# Side-chain replacements in a minibinder against a C2 domain-containing protein

The target was a C2 domain-containing protein from Hologalegina.

Target sequence: MEARDKPKTLELTVLSAQDIHVNGEPVTTNVFVVVRAESATSHTTPLSTAVNGVHSWNEKFRVELSTYARSVSFEVKYQTASGVRDIGVARIAVSDFLGGSVPETSLQVLSYGLRDWNGLRCGVVNFSVRVVLEEETESGEHVVADGVVTGIPCWWNRGSDGGSV

Starting binder sequence: GEPIRTAIETINEPVDRVEFRAADKDTKLKPIKDPNRFRAEIESKNAVVTVEADLFRDGKLVDTHIIIVELPN

A model of the two together, with the target as the first chain:
């Protein structure tokens, strides 16, 4: 197993999903996405209701990619009165956005088919991702045009930020 | 701004061609040769861009992926 020199921070945005269905029936309400990079830490979008067959979140996360993590997963689920139900999963190889012909700091937009536990197509998930450099991390926290902090305070990410392992 | 690259992997079925298109005239899409996936660079004056990717197999359209993305500053 290959290990990276140090962890990387991903700026990952869960954009949208389309054609979300279970047993051929559209799931139009209470859909959300759980993102993991092979870690106990997860990042969870709010619930969505489809508009014209599309669930939209545009939810941005800072996702820690550990030295051994090789994939990022998107688990798509929905909330019912009796609890949370699974819809499907997309598992994206880290090599799809790291180390290829596209610079890792460039924003990449990816669109993946979701599969249920039977291996059947159950939708499409769309996301964007880039690696955040250390200088951007410091600059983003302190960079203000007039001395005002321009980023989202870390406590605003509490619902979606499980922290590192 | 910097070019943004849209990657589509068709995990559920084989496709042999993808055509990228944008609805608005202020967005340019340039296909990128990539051995493992279909990609395009996005350059636009608009902050929010819709990219449609038409997936083809054996000359027939089999799916369309619709991606709405907010471009970086």
């Amino acid at each position: 197993m290959e290990a990276r020199d140090k962890p990387k921070t991903l700026e990952l945005t869960v954009l949208s999903a389309q054609d979300i269905h279970v047993n051929g029936e559209p799931v139009t309400t209470n859909v959300f996405v759980v993102v993991r990079a092979e870690s106990a830490t997860s990042h969870t979008t709010p619930l969505s209701t489809a508009v014209n067959g599309v669930h939209s979140w545009n939810e941005k996360f800072r996702v820690e990619l550990s030295t051994y993590a090789r994939s990022v997963s998107f688990e798509v689920k929905y909330q019912t009165a009796s609890g949370v139900r699974d819809i499907g999963v997309a598992r994206i190889a880290v090599s799809d956005f790291l180390g290829g012909s596209v610079p890792e700091t460039s924003l990449q937009v990816l669109s993946y088919g979701l599969r249920d536990w039977n291996g059947l197509r159950c939708g499409v998930v769309n996301f964007s991702v880039r690696v955040v450099l250390e200088e951007e991390t410091e600059s983003g926290e302190h960079v203000v045009a007039d001395g005002v902090v321009t980023g989202i305070p870390c406590w605003w990410n509490r619902g979606s930020d499980g922290g590192s392992v | 701004g910097e070019p943004i690259r849209t990657a589509i992997e068709t995990i559920n079925e084989p496709v042999d061609r993808v055509e990228f298109r944008a609805a608005d005239k202020d967005t340019k899409l340039k296909p990128i040769k990539d051995p493992n996936r279909f990609r395009a660079e996005i350059e636009s004056k608009n902050a929010v861009v819709t990219v449609e990717a038409d997936l083809f197999r054996d000359g027939k359209l089999v799916d369309t992926h619709i991606i709405i993305v907010e471009l970086p500053n």

All structures and effects described here were computed, and none has experimental confirmation.

## Asp63Arg

Asp63Arg in the binder was predicted to be a heavy loss for binding. Asp63, on strand 6, had formed a salt bridge with target Arg121, despite lying near target Asp19. The variant could not be placed reliably, perhaps because two positive charges now met. The starting design remained the template, the best design so far and the basis for the next variant.

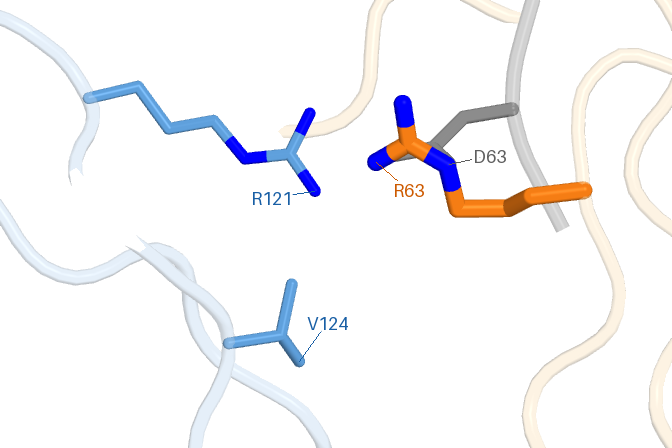
Asp63Arg beside target Arg121 and Val124, with the old side chain gray, the new one orange and target residues blue. These views use one predicted model apiece and draw its polar contacts as dashes; only those that persist from model to model count as bonds in the text.

## Glu52Tyr

Glu52Tyr strengthened predicted binding and entered the template. Neither residue at this strand 5 position touched the target consistently, but the pose shifted. Binder Ala7 and Ile8 gained contacts with target Leu107, and Ile8 with Val102, while strand 1 lost some contacts with target Val109 and Ser111. The benefit was presumably indirect.

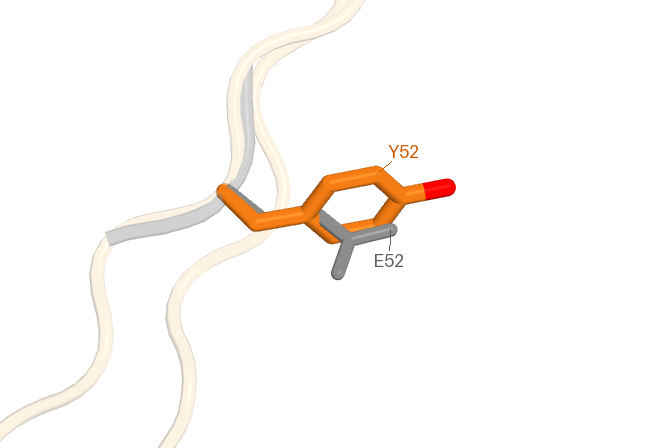
Glu52Tyr, with no target residue near enough to draw.

## Glu70Gln

Given Glu70Gln, modelled binding dropped. Both side chains, on strand 6, only grazed target Leu107. The binder moved, gaining a hydrogen bond from its Arg37 to the backbone of target Asp96 but losing the recently acquired contacts of Ala7 and Ile8, which may explain the decline.

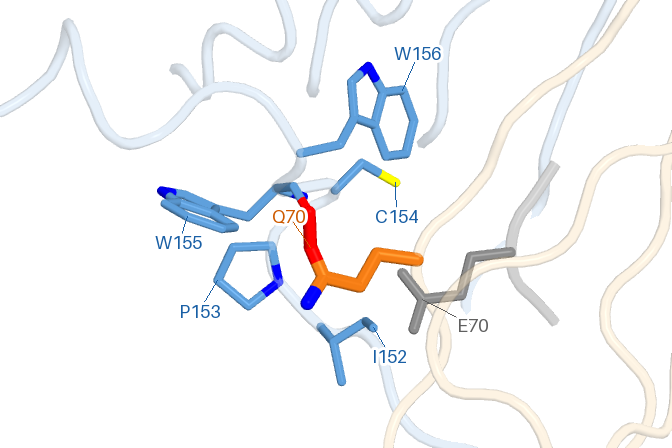
Glu70Gln and target residues Ile152 to Trp156.

## Asp54Gln

Asp54Gln was evaluated, and the prediction was unfavorable. Position 54, on strand 5, had no lasting target contact in either form. The pose again shifted and gained the Arg37 hydrogen bond, but binder Ala7 and Glu9 no longer rested against target Leu107 and Val109, respectively. The cost probably lay in the seating of strand 1.

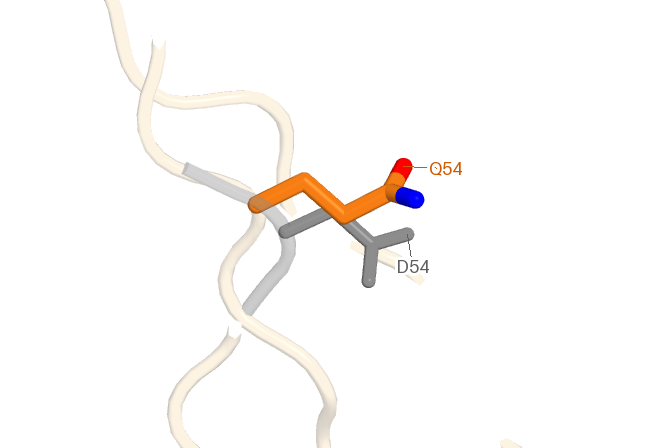
Asp54Gln, with no target residue within drawing range.

## Phe20Tyr + Ala22Gly + His65Arg + Ile68Val

Phe20Tyr + Ala22Gly + His65Arg + Ile68Val counted as a gain in predicted binding, and all four were carried forward. Positions 20 and 22, on strand 2, made no persistent target contact, and position 68 only brushed target Leu15 and Asn58. On strand 6, Arg65 kept the histidine's hydrogen bond to target Ser111 and its packing against Val124. It added a bond to the Ser111 backbone, although it brought positive charge near target Arg121.

Binder Ile67 gained packing against target Val109 and Asn126, whereas Glu9 lost its packing on Val109 and Arg39 its hydrogen bond to target Gln108. No single replacement could be credited.

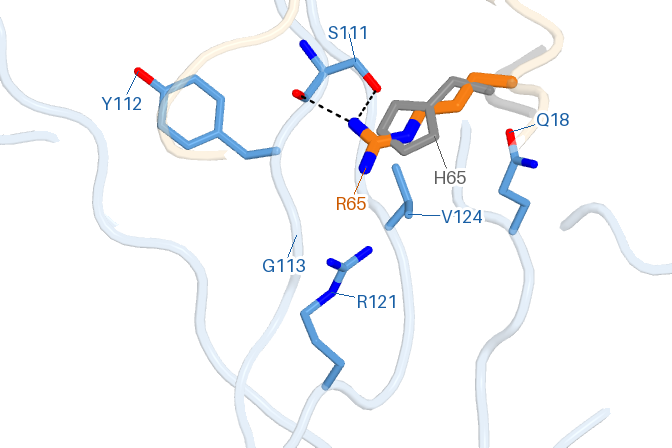
His65Arg among target Gln18, Ser111, Tyr112, Gly113, Arg121 and Val124.

## Thr6Ser + Ala7Val + Glu9Leu + Arg65Glu

Thr6Ser + Ala7Val + Glu9Leu + Arg65Glu greatly weakened computed binding. On strand 1, Ser6 lost the threonine's hold on target Leu107. Val7 lay against target Leu107, Gln108 and Val109, and Leu9 against Val109, but both positions lost their backbone hydrogen bonds, while binder Asn12 gained one with target Ser111.

Glu65 formed a salt bridge with target Arg121, as did binder Asp63, but no longer bonded to the Ser111 backbone. Binder Ile67 also left Val109. Complementary charges were evidently insufficient, though the responsible replacement could not be identified.

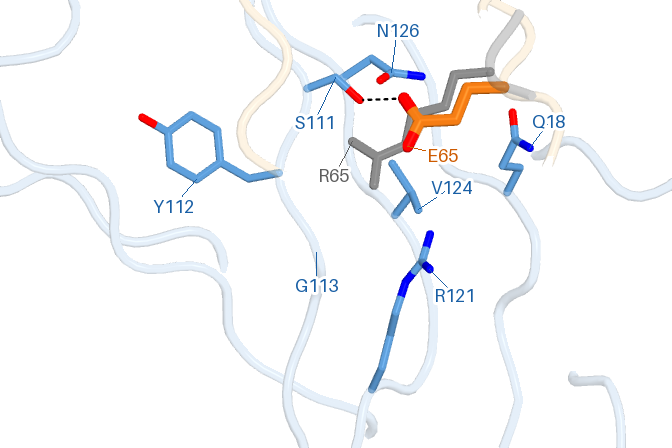
Arg65Glu with nearby target residues, including Gln18, Ser111, Arg121 and Val124.

## Arg65Gln

With Arg65Gln alone, predicted binding fell steeply, and no dependable complex emerged. Glutamine removed the repulsion from target Arg121, but it is shorter than arginine and may have been unable to bond to both the side chain and backbone of target Ser111 while covering Val124.

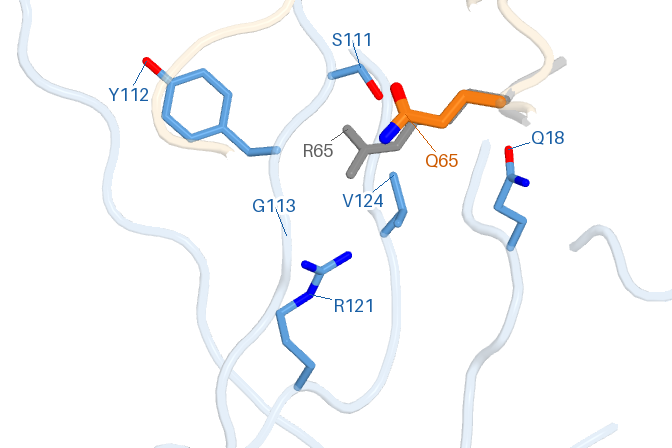
Arg65Gln laid onto the template's pose, near target Ser111, Arg121 and Val124.

## Pro72Gly

The computed verdict on Pro72Gly was unfavorable. The proline, in the binder's terminal loop, had rested on target Leu107, and glycine made no stable contact. Binder Arg39 regained its hydrogen bond to target Gln108, but this apparently did not offset the lost nonpolar surface and rigidity.

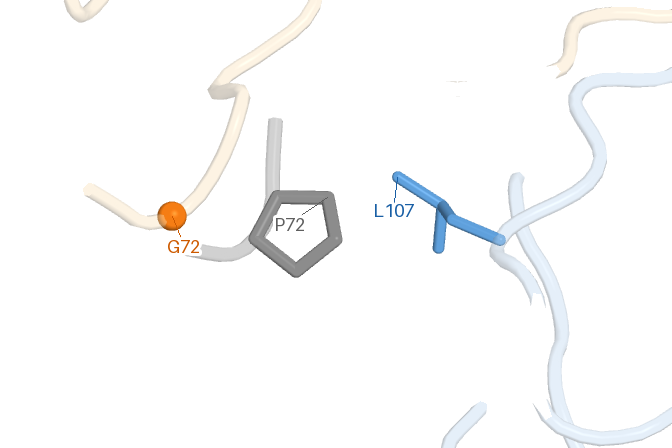
Pro72Gly next to target Leu107.

## Glu13Gln

Glu13Gln amounted to a loss in predicted binding. Glu13, in the loop after strand 1, had made a salt bridge with target Arg121 and a hydrogen bond to the backbone of target Gly113. Glutamine still touched and hydrogen-bonded to Arg121, but lacked both original interactions, suggesting that the charge mattered.

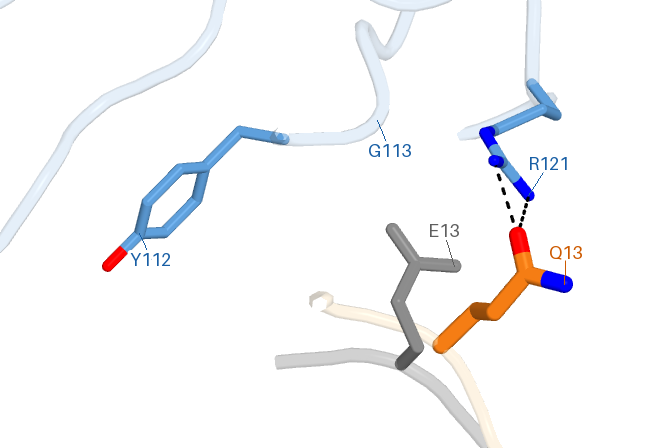
Glu13Gln with target Tyr112, Gly113 and Arg121.

## Asn12Glu

Asn12Glu weakened modelled binding. Asn12, on strand 1, had lain against target Tyr112, whereas glutamate made only glancing contact with target Arg115. Proximity to an opposite charge seemed a poor exchange for packing on the aromatic residue.

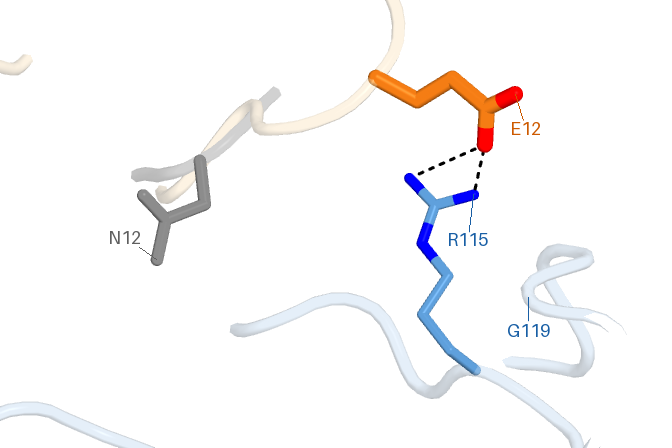
Asn12Glu near target Arg115 and Gly119, with the old binder laid onto the new pose.

## Val69Trp

Given Val69Trp, expected binding dropped sharply, and the binder's placement became uncertain. Val69, on strand 6, had fitted against target Leu15 and Val109. Tryptophan preserved the hydrophobic character but was probably too bulky for this space.

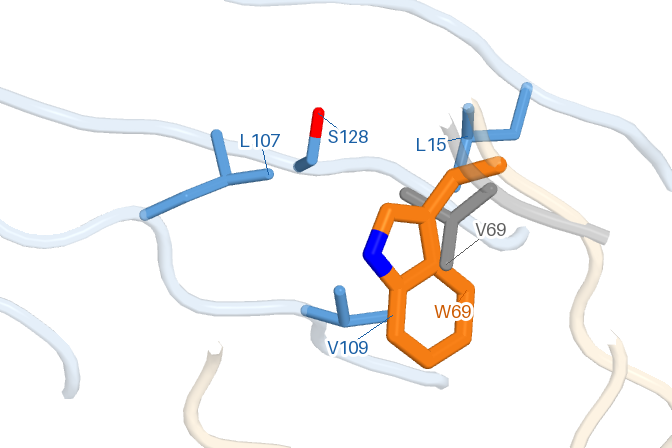
Val69Trp superposed on the template's pose, among target Leu15, Leu107, Val109 and Ser128.

## Glu13Arg

Glu13Arg was assessed as strongly unfavorable for predicted binding, with no trustworthy arrangement of the two chains. It put a positive charge where glutamate had paired with target Arg121. Reversing the charge cost more than neutralizing it, consistent with an electrostatic role for this position.

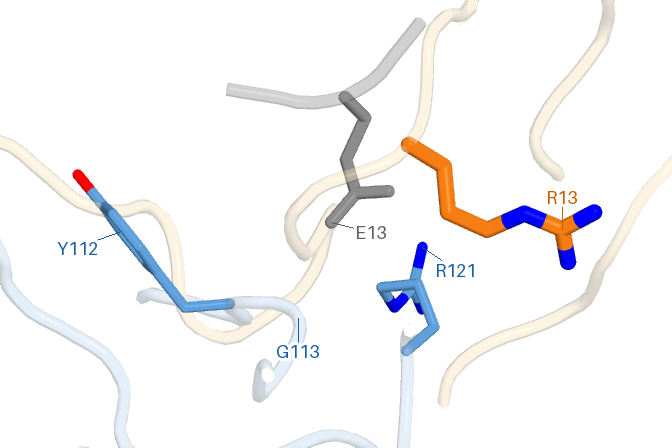
Glu13Arg overlaid on the template's pose, beside target Tyr112, Gly113 and Arg121.

## Thr6Val + Glu13Asp + Arg65Asp + Ile67Phe

Thr6Val + Glu13Asp + Arg65Asp + Ile67Phe was a severe loss for computed binding and gave no reliable complex. Valine lacked the hydroxyl suited to bonding with the backbone of target Leu107. The aspartates shortened the side chains that had reached target Arg121 and Ser111, and phenylalanine added bulk where isoleucine had met target Val109 and Asn126. Any of these could have contributed.

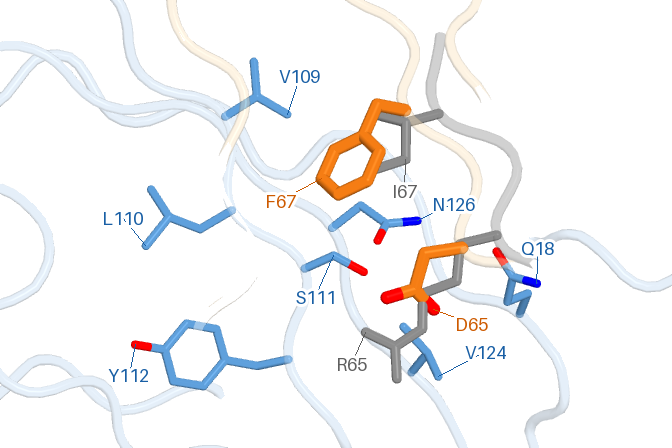
Arg65Asp and Ile67Phe on the template's pose, with target residues including Val109, Ser111, Val124 and Asn126.

## Thr6Ser

Thr6Ser on its own weakened predicted binding. Threonine had packed against target Leu107 and hydrogen-bonded to its backbone, while serine sustained neither contact. Because serine retains a hydroxyl, the missing methyl group may have helped to hold the residue in place.

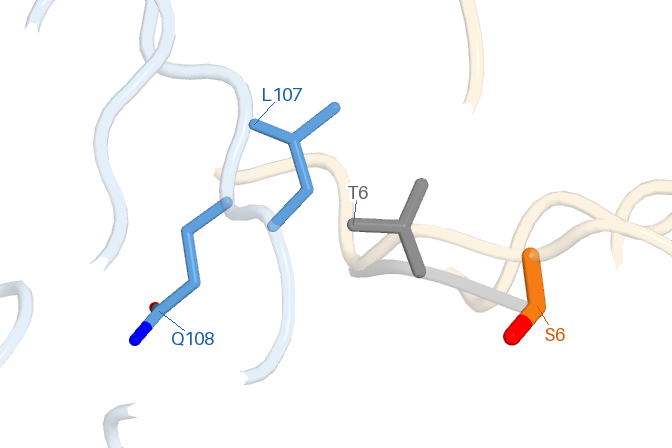
Thr6Ser beside target Leu107 and Gln108.

## Ile11Met + Glu13Phe + Arg65Thr + Leu71Trp

Under Ile11Met + Glu13Phe + Arg65Thr + Leu71Trp, modelled binding fell markedly, and the binder found no convincing position. Ile11, on strand 1, had packed against target Asp96, Leu110 and Tyr112, whereas Leu71 had scarcely reached target Leu107. Losing Glu13 and Arg65 was a plausible cause, since other replacements at each had been harmful alone, but the four effects were not separated.

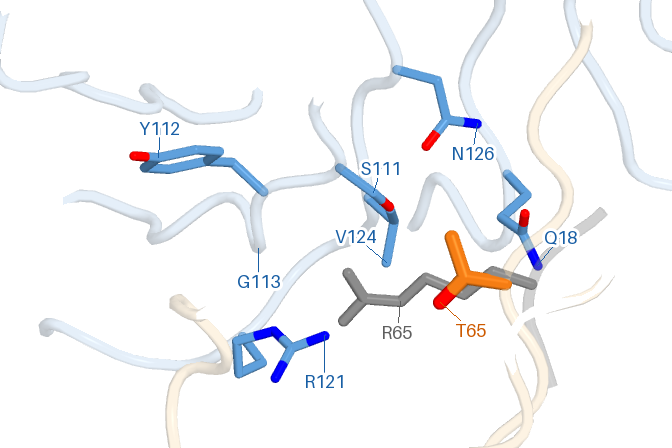
Arg65Thr placed on the template's pose, near target Gln18, Ser111, Arg121 and Val124.

## Glu9Leu

Glu9Leu was evaluated alone, and the prediction was strongly favorable, making this variant the template. Glu9 had formed backbone hydrogen bonds with target Val109 and Ser111. Leucine instead packed against Val109, and binder Asn12 gained a backbone bond with Ser111.

Binder Thr10 now made the bonds formerly assigned to Glu9, suggesting that strand 1 had slipped by one residue and set a hydrophobic side chain against the valine. The earlier combination containing Glu9Leu had therefore probably suffered from its other replacements.

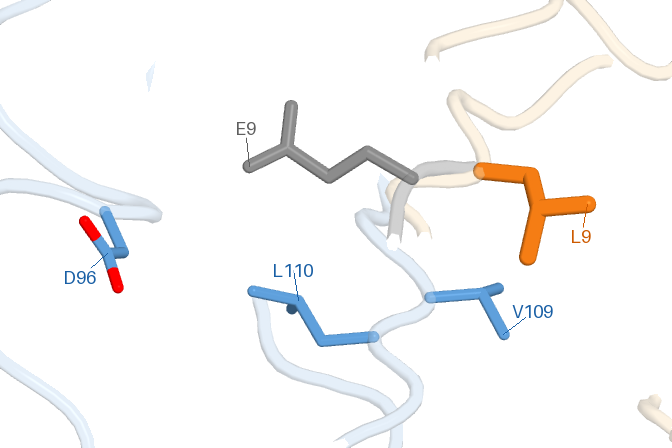
Glu9Leu with target Asp96, Val109 and Leu110.

## Arg39Tyr

Arg39Tyr was judged roughly neutral for predicted binding and was not retained. On strand 4, arginine had only skimmed target Val102 and Gln108, and tyrosine likewise skimmed target Ser101. Binder Arg37 lost its salt bridge with target Asp96 at little apparent cost.

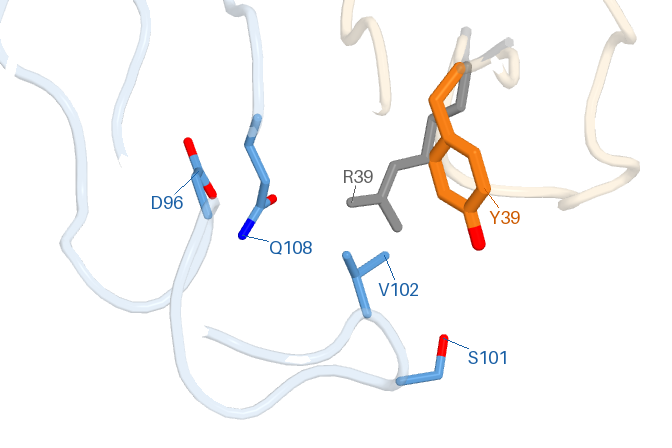
Arg39Tyr near target Asp96, Ser101, Val102 and Gln108.

## The final design

The best design carried Glu9Leu + Phe20Tyr + Ala22Gly + Glu52Tyr + His65Arg + Ile68Val. Its interface was modelled with confidence, and its predicted binding far exceeded that of the starting design.

Final sequence: GEPIRTAILTINEPVDRVEYRGADKDTKLKPIKDPNRFRAEIESKNAVVTVYADLFRDGKLVDTRIIVVELPN

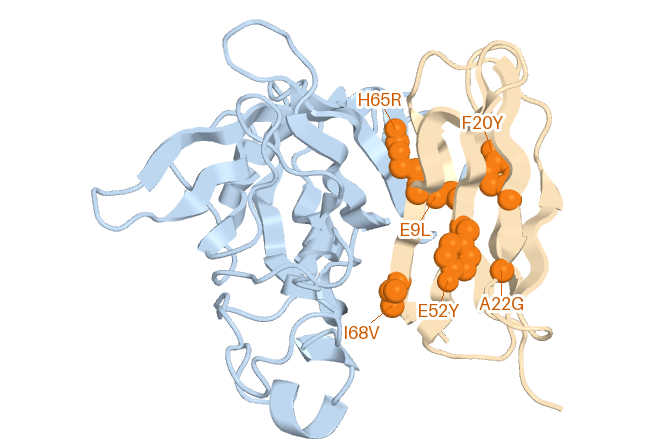
The final complex, with the target pale blue, the binder pale orange and the side chains that differ from the start as orange spheres.

## What the predictions favored

The predictions favored a binder whose strand 1 paired, backbone to backbone, with target Leu107, Val109 and Ser111, finally through binder Ile8, Thr10 and Asn12. Leucine was preferred to glutamate at position 9, against target Val109. Asparagine was preferred to glutamate at 12, on target Tyr112, and position 13 called for glutamate opposite target Arg121.

Strand 6 supplied the other main surface, with the backbone of binder Thr64 and Ile66 bonding to target Gln18 and Ile67 resting on target Asn126. The models favored arginine at 65, against target Ser111 and Val124, and a compact hydrophobic residue at 69, against target Leu15 and Val109. Proline at 72 covered target Leu107.

The changes to avoid were arginine at binder position 13 or 63, glutamine at 13 or 65, tryptophan at 69, and trimming Thr6 or Pro72, all tested before Glu9Leu was adopted. Positions with little or no target contact also mattered: tyrosine was favored at 52 and the original acids at 54 and 70, apparently through their influence on the pose.